Shaping a nanobody against the fertility inhibition protein

The starting design is a 121-residue nanobody modelled against helices, strands and loops of the Escherichia coli fertility inhibition protein. All structures and binding effects here are computed, and none is measured.

Target: MTEQKRPVLTLKRKTEGETPTRSRKTIINVTTPPKWKVKKQKLAEKAAREAELTAKKAQARQALSIYLNLPTLDEAVNTLKPWWPGLFDGDTPRLLACGIRDVLLEDVAQRNIPLSHKKLRRALKAITRSESYLCAMKAGACRYDTEGYVTEHISQEEEVYAAERLDKIRRQNRIKAELQAVLDEQ

Starting design: DVQLVESGGGLVQAGGSLRLSCAASGFTFSDYNMYWGRQAPGKGREWVSFIKRNGDETAYASSVKGRFTISRDNAKNTLYLQMNNLKPEDTALYYCAKQHSKYRPDAPLSWGQGTQVTVSS

The two are predicted to dock like this:
Amino acid sequence: MTEQKRPVLTLKRKTEGETPTRSRKTIINVTTPPKWKVKKQKLAEKAAREAELTAKKAQARQALSIYLNLPTLDEAVNTLKPWWPGLFDGDTPRLLACGIRDVLLEDVAQRNIPLSHKKLRRALKAITRSESYLCAMKAGACRYDTEGYVTEHISQEEEVYAAERLDKIRRQNRIKAELQAVLDEQ
Amino acid sequence: DVQLVESGGGLVQAGGSLRLSCAASGFTFSDYNMYWGRQAPGKGREWVSFIKRNGDETAYASSVKGRFTISRDNAKNTLYLQMNNLKPEDTALYYCAKQHSKYRPDAPLSWGQGTQVTVSS
């Protein structure tokens, strides 16, 4: 015979006798859910927050991947200073003579310095792209060789170039810091 | 293509003189600072001298100061090194070099093939 409807949920009582399926399954009273259901809800919410944070961190890692991953300035100084102390005034890198990369690479081979070419290049980049290095590039400032002697002076054109590069580096450093703060979130 | 061709090397007795030349092509010579370097047998390449793009500044390694004079002729695209009072220690392959980037010391230099200078005692 005919199909049985499932009525709207809250209401029907008739009591003429027993009907086989007369139960509307709708539970109307939801003002105080059971403890086990509240705990299940909180666990699901915690899992969703953790998944959202994981996805946000993955996006931040992908965004960071387009930037060079260079050592810190302090790491770069510690990498180079033991072998070429003349390039430094204390822990502060001096402005470097043009062609210094080629000179250092040849000196690594000559002296059998245990420093890879990659590590050397990355240390030099970290120094020359640092804000303090670019700020020091003022017209008339000296560049130094590995022995600590002056080889040349910064021109007015080099100062203008350094200022433009400093602005770009500062923008990049702000973006990287914002992305890193995302990766450090709890 | 950047080309740097050195010439003027040779065999000379101690106390003698040589003048090296470097013919430059493939770039605007007057826009770049230029360098001389050398490599002695069994040693790494060392810096010898520097000249600013307009010629108004020069510098020398302490081992050659007062004996060597760097110069340039921007109209002829030519770099020079006048070497006087030569010593056996000056025996080396001499290279001219151009900065690959006008403003970045960590960029590699463009080197010529070199010219041999041999100073006999």

Numbering is sequential along each chain, not an antibody scheme. In the binder's CDR3 loop, Tyr103 lies against target Glu157, Glu158 and Tyr161, Pro105 against target Leu96 and Cys98, and Asp106 against target Leu124 and Thr128. CDR1 also touches target Cys98, CDR2 follows target Thr151 to His153, and the framework adds hydrogen bonds. Every substitution is in the binder, and each trial starts from, and is compared with, the best design so far.

Problem 1. Do arginine 104 to glycine and proline 105 to tyrosine hurt binding?

Solution. Yes, they hurt predicted binding badly. Arg104 rests on target Tyr161 and Pro105 on target Leu96 and Cys98, but the variant cannot be placed reliably. Adding glycine while removing proline may loosen the loop.

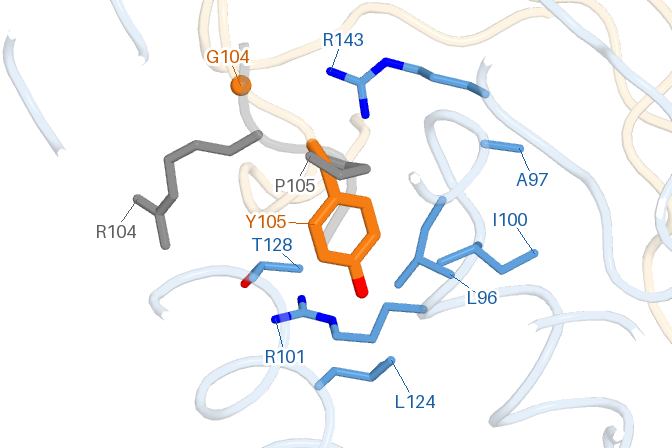
Arginine 104 to glycine and proline 105 to tyrosine near target Leu96 and Ile100, with old side chains gray, new ones orange and target residues blue. Throughout, dashed lines are the polar contacts of just the one model drawn; the discussion ignores those that don't recur across predictions.

Problem 2. Might glutamine 99 to threonine with arginine 104 to aspartate be expected to weaken binding?

Solution. No, the variant should bind better, and both substitutions are carried forward. Arg104 holds a positive charge near target Arg165, whereas Asp104 forms a salt bridge with it and a hydrogen bond to target Tyr161. Residue 99 only grazes the target either way, so the charge reversal is the likelier cause, though it is not isolated.

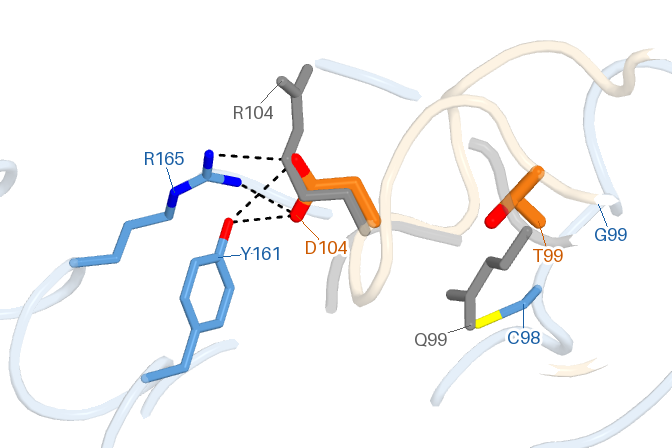
Arginine 104 to aspartate and glutamine 99 to threonine, with target Cys98, Gly99, Tyr161 and Arg165.

Problem 3. Is it correct that phenylalanine 50 to asparagine with aspartate 104 to valine outperforms the best design so far?

Solution. No, predicted performance is on par, and neither is kept. Asn50 gives up packing against target Thr151 and Glu152, and Val104 trades the salt bridge and hydrogen bond for packing on target Tyr161. New contacts from binder Trp47 may compensate.

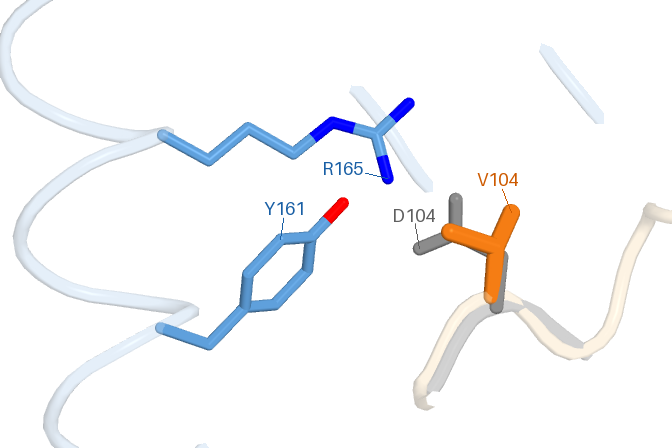
Aspartate 104 to valine, with target Tyr161 and Arg165.

Problem 4. Does alanine 107 to aspartate disrupt association with the target?

Solution. No, modelled association is about the same, and alanine stays. Both side chains merely brush target Arg101, so a nearby opposite charge does not guarantee a salt bridge.

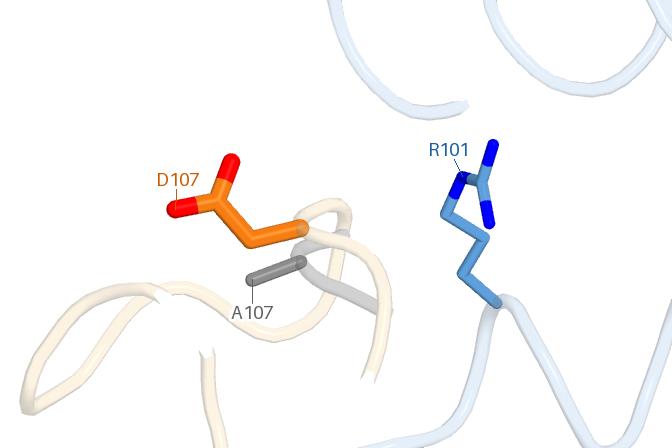
Alanine 107 to aspartate beside target Arg101.

Problem 5. Which way does affinity move with tyrosine 35 to valine?

Solution. Predicted affinity stays put, and valine is not adopted. Tyr35 touches target Cys98 and hydrogen-bonds to its backbone, while Val35 makes no lasting contact. Binder Phe50 now meets that cysteine, perhaps covering the loss.

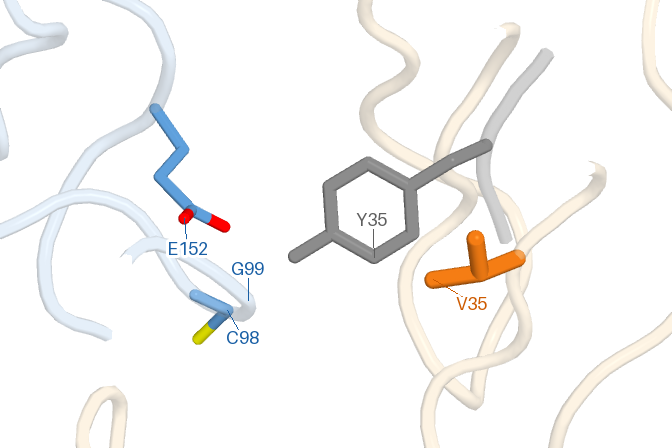
Tyrosine 35 to valine, with target Cys98, Gly99 and Glu152.

Problem 6. Does phenylalanine 50 to arginine hurt binding?

Solution. No, predicted binding is essentially unchanged, and phenylalanine stays. Arg50 replaces ring packing with a hydrogen bond to target Thr151 and a salt bridge to target Glu152. Polar groups must shed water to pair, which may cancel the gain.

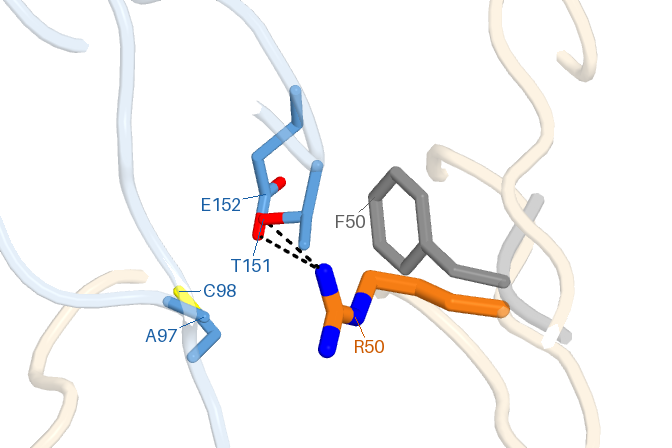
Phenylalanine 50 to arginine, with target Thr151 and Glu152.

Problem 7. Might a variant with tyrosine 35 to phenylalanine, glutamate 57 to glutamine and threonine 99 to glutamine bind more poorly?

Solution. No, it is expected to bind far better, and all three are carried forward. Phe35 loses a hydrogen bond but lies against target Cys98 and Gly99, and the restored Gln99 also meets the cysteine. Binder Pro105 gains a backbone hydrogen bond with target Gly99. Gln57 keeps its bond to the backbone of target His153 while removing a negative charge beside target Glu152. Closer packing and reduced repulsion may both contribute, but their shares cannot be separated.

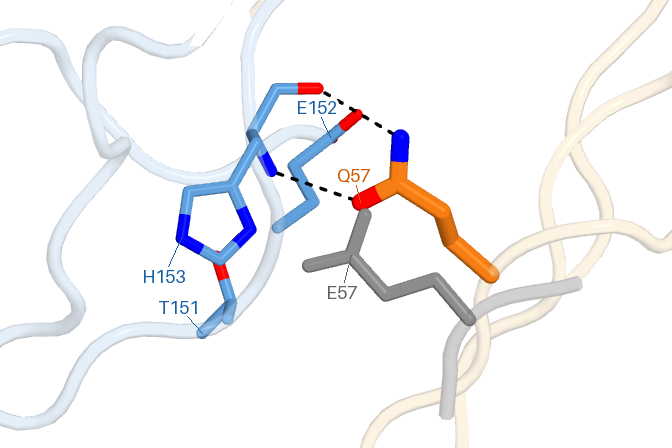
Glutamate 57 to glutamine, with target Thr151, Glu152 and His153.

Problem 8. Is it correct that tyrosine 103 to phenylalanine outperforms the best design so far?

Solution. No, the two are predicted to be on par, and tyrosine stays. The ring still lies against target Glu157, Glu158 and Tyr161, so the hydroxyl's lost hydrogen bond to target Glu157 appears dispensable.

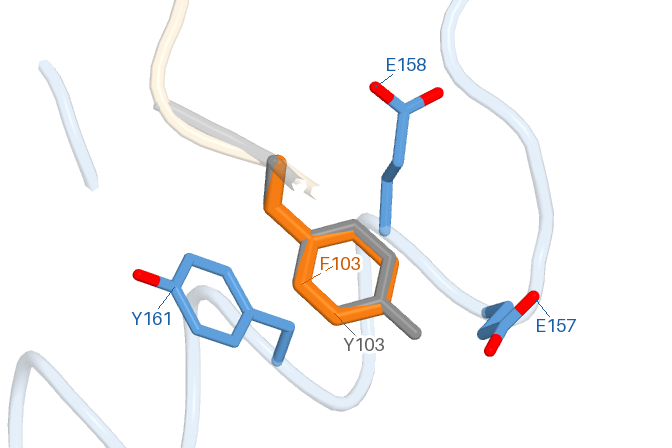
Tyrosine 103 to phenylalanine, with target Glu157, Glu158 and Tyr161.

Problem 9. Do proline 105 to arginine and aspartate 106 to isoleucine disrupt association?

Solution. Yes, predicted association is severely disrupted, and no dependable binding arrangement emerges. Pro105 makes backbone hydrogen bonds with target Gly99 and Ile100, and Asp106 bonds to target Thr128. Arginine may fit this spot poorly, and isoleucine's side chain cannot hydrogen-bond.

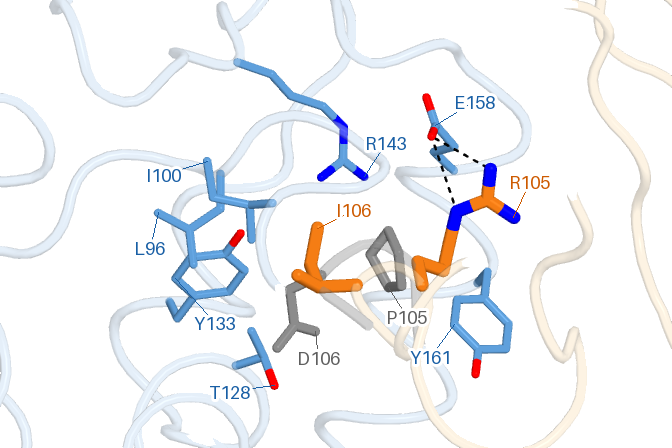
Proline 105 to arginine and aspartate 106 to isoleucine near target Ile100 and Thr128, with the old binder laid onto the new pose.

Problem 10. Where does affinity go with arginine 53 to asparagine, threonine 58 to leucine and tyrosine 103 to lysine?

Solution. Predicted affinity goes sharply downward, and the variant's placement is uncertain. Thr58 hardly touches the target, so losing the Arg53 salt bridge to target Glu157, or the Tyr103 ring, seems the likelier cause.

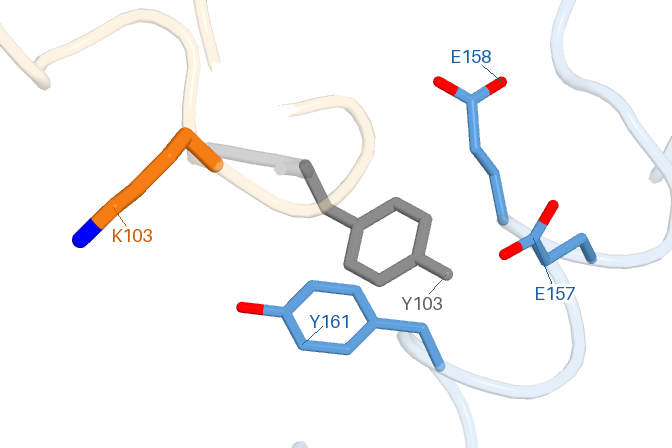
Tyrosine 103 to lysine, with target Glu157, Glu158 and Tyr161.

Problem 11. Do proline 105 to tyrosine and aspartate 106 to asparagine hurt binding?

Solution. Yes, computed binding is far worse. Tyr105 reaches target Arg143 and Glu158 but lacks the backbone bonds to target Gly99 and Ile100. Asn106 loses contact with target Leu124 and the bond to target Thr128. The bulky ring may displace the loop, although either substitution could be responsible.

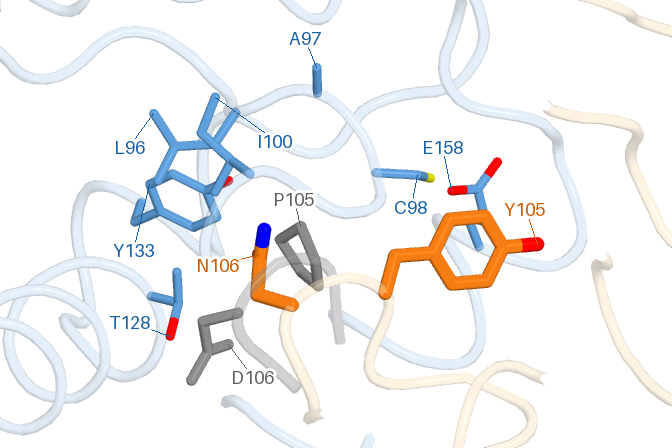
Proline 105 to tyrosine and aspartate 106 to asparagine, with target Cys98, Thr128 and Glu158.

Problem 12. Might lysine 52 to tyrosine, aspartate 104 to glutamate and aspartate 106 to tryptophan give poorer binding?

Solution. Yes, much poorer binding is expected. Tyr52 exchanges salt bridges with target Glu152 and Glu158 for a hydrogen bond and packing with target Ser155. Glu104 keeps aspartate's partners, and Trp106 adds contact with target Lys125, but binder Pro105 slips off target Cys98. The lost charge pairs or tryptophan's bulk may explain the drop.

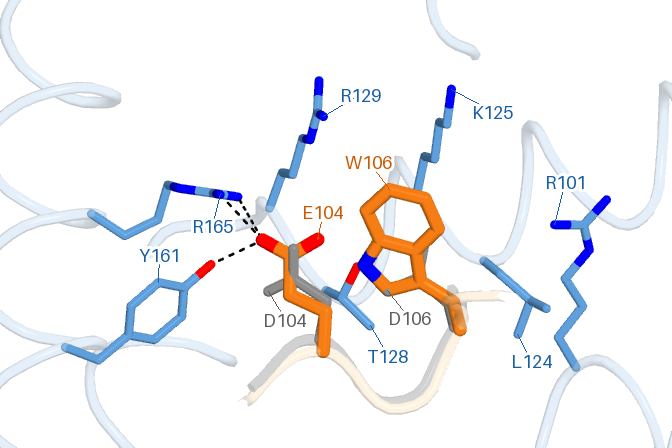
Aspartate 106 to tryptophan and aspartate 104 to glutamate, with target Lys125, Thr128, Tyr161 and Arg165.

Problem 13. Is it correct that glutamine 99 to tyrosine, aspartate 104 to glutamine and proline 108 to glutamate together outperform the best design so far?

Solution. No, the variant is predicted to underperform by a wide margin. Tyr99 gains bonds to the backbone of target Cys98 and Gly99, while Glu108, like proline, simply rests on target Arg101. Neutral Gln104 loses the salt bridge to target Arg165, binder Tyr103 leaves target Glu157, and binder Lys52 nears the like-charged target Arg143. Together these costs may outweigh the new bonds.

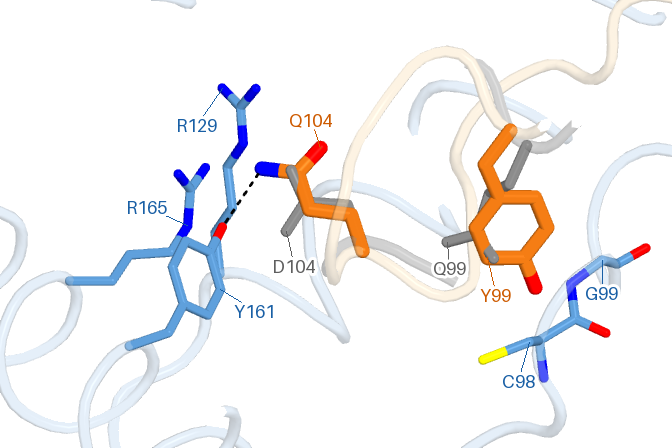
Aspartate 104 to glutamine and glutamine 99 to tyrosine, with target Cys98, Gly99, Tyr161 and Arg165.

Problem 14. Does aspartate 104 to glutamate disrupt association?

Solution. No, predicted association is slightly promoted, and the substitution is carried forward. Glu104 keeps the salt bridge to target Arg165 and the hydrogen bond to target Tyr161, and now also packs against that tyrosine, plausibly through its extra methylene. This suggests that the loss in trial 12 involves the accompanying substitutions.

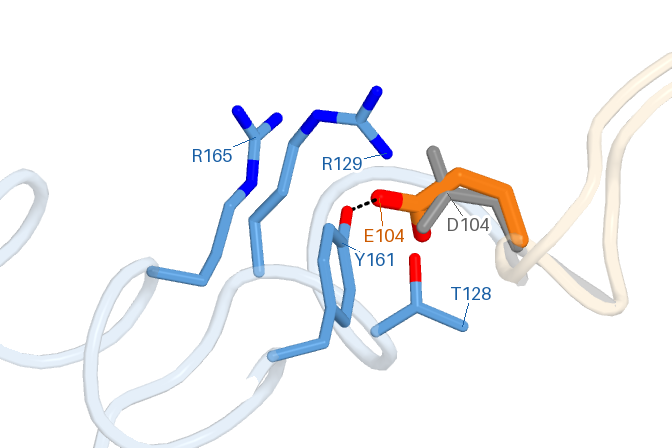
Aspartate 104 to glutamate, with target Tyr161 and Arg165.

Problem 15. Which way does affinity move with tyrosine 103 to arginine?

Solution. Modelled affinity moves steeply downward. Arg103 gains a salt bridge with target Glu157 but no longer packs against it or target Glu158. Since phenylalanine is tolerated here, the aromatic ring appears to matter more than charge pairing.

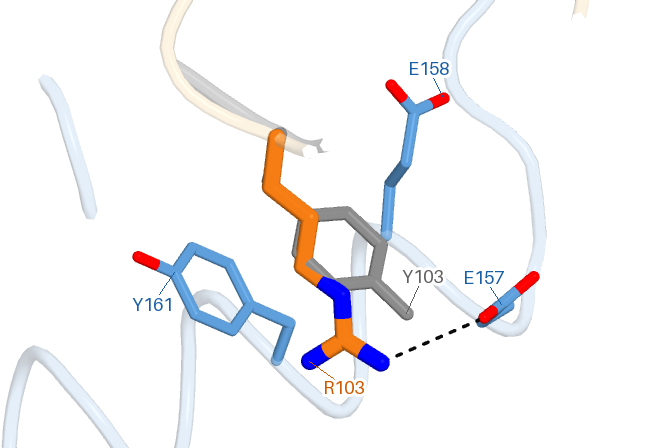
Tyrosine 103 to arginine, with target Glu157, Glu158 and Tyr161.

Problem 16. Does leucine 109 to tyrosine hurt binding?

Solution. Yes, predicted binding suffers greatly. Leu109 fits against target Gly99 and Asp102, with a backbone hydrogen bond to the latter. Tyrosine may be too large, but the variant's position is too uncertain to confirm this.

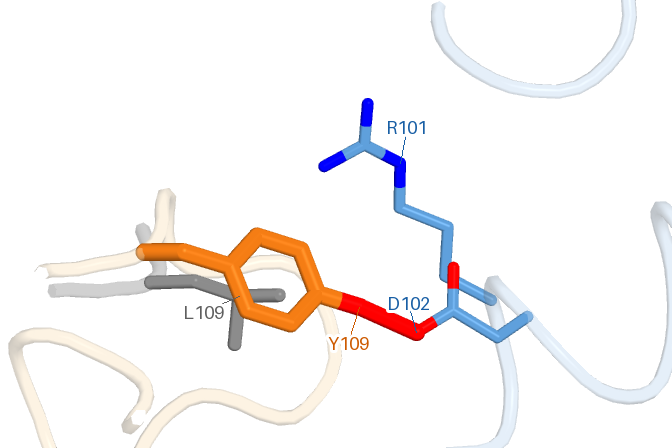
Leucine 109 to tyrosine near target Arg101 and Asp102, with the old binder laid onto the new pose.

Problem 17. Might lysine 52 to asparagine with aspartate 106 to tyrosine weaken binding?

Solution. Yes, far weaker binding is expected. Asn52 loses the salt bridges to target Glu152 and Glu158. Tyr106 adds contact with target Lys125 but gives up the hydrogen bond to target Thr128 and a salt bridge that Asp106 now makes with target Arg129. Either loss could account for the result.

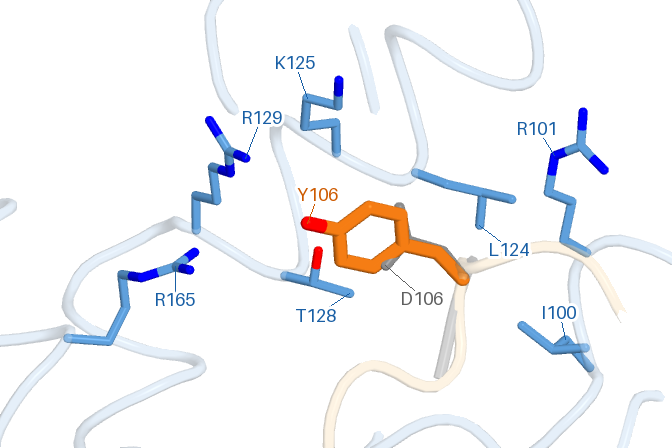
Aspartate 106 to tyrosine, with target Leu124, Lys125, Thr128 and Arg129.

The best design overall comes from trial 14. It carries tyrosine 35 to phenylalanine, glutamate 57 to glutamine and arginine 104 to glutamate, has a confidently modelled interface, and is predicted to bind far better than the start.

Final design: DVQLVESGGGLVQAGGSLRLSCAASGFTFSDYNMFWGRQAPGKGREWVSFIKRNGDQTAYASSVKGRFTISRDNAKNTLYLQMNNLKPEDTALYYCAKQHSKYEPDAPLSWGQGTQVTVSS

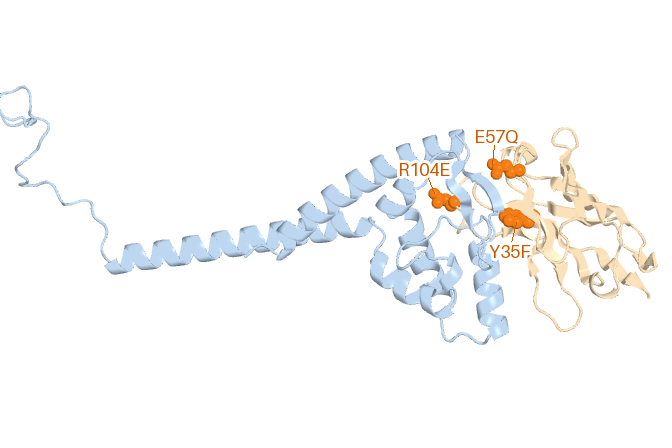
The final complex, with the target pale blue, the binder pale orange and side chains that differ from the start as orange spheres.

Against this target, the predictions favor an interface carried by CDR3. Binder position 103 wants an aromatic ring, and 104 does best with glutamate facing target Tyr161 and Arg165, although valine is tolerated in one combination. Leu109 is worth keeping, as are Pro105 against the loop around target Gly99, Asp106 beside target Thr128, and positive Lys52 and Arg53 facing the target's glutamates, though these last four change only alongside other substitutions. Phe35, neutral Gln57 and Gln99 are favored as a group, while binder positions 50 and 107 appear forgiving. The predictions argue against positive charge at 103 or 104, bulky replacements at 105, 106 or 109, and giving up the salt bridges of Lys52.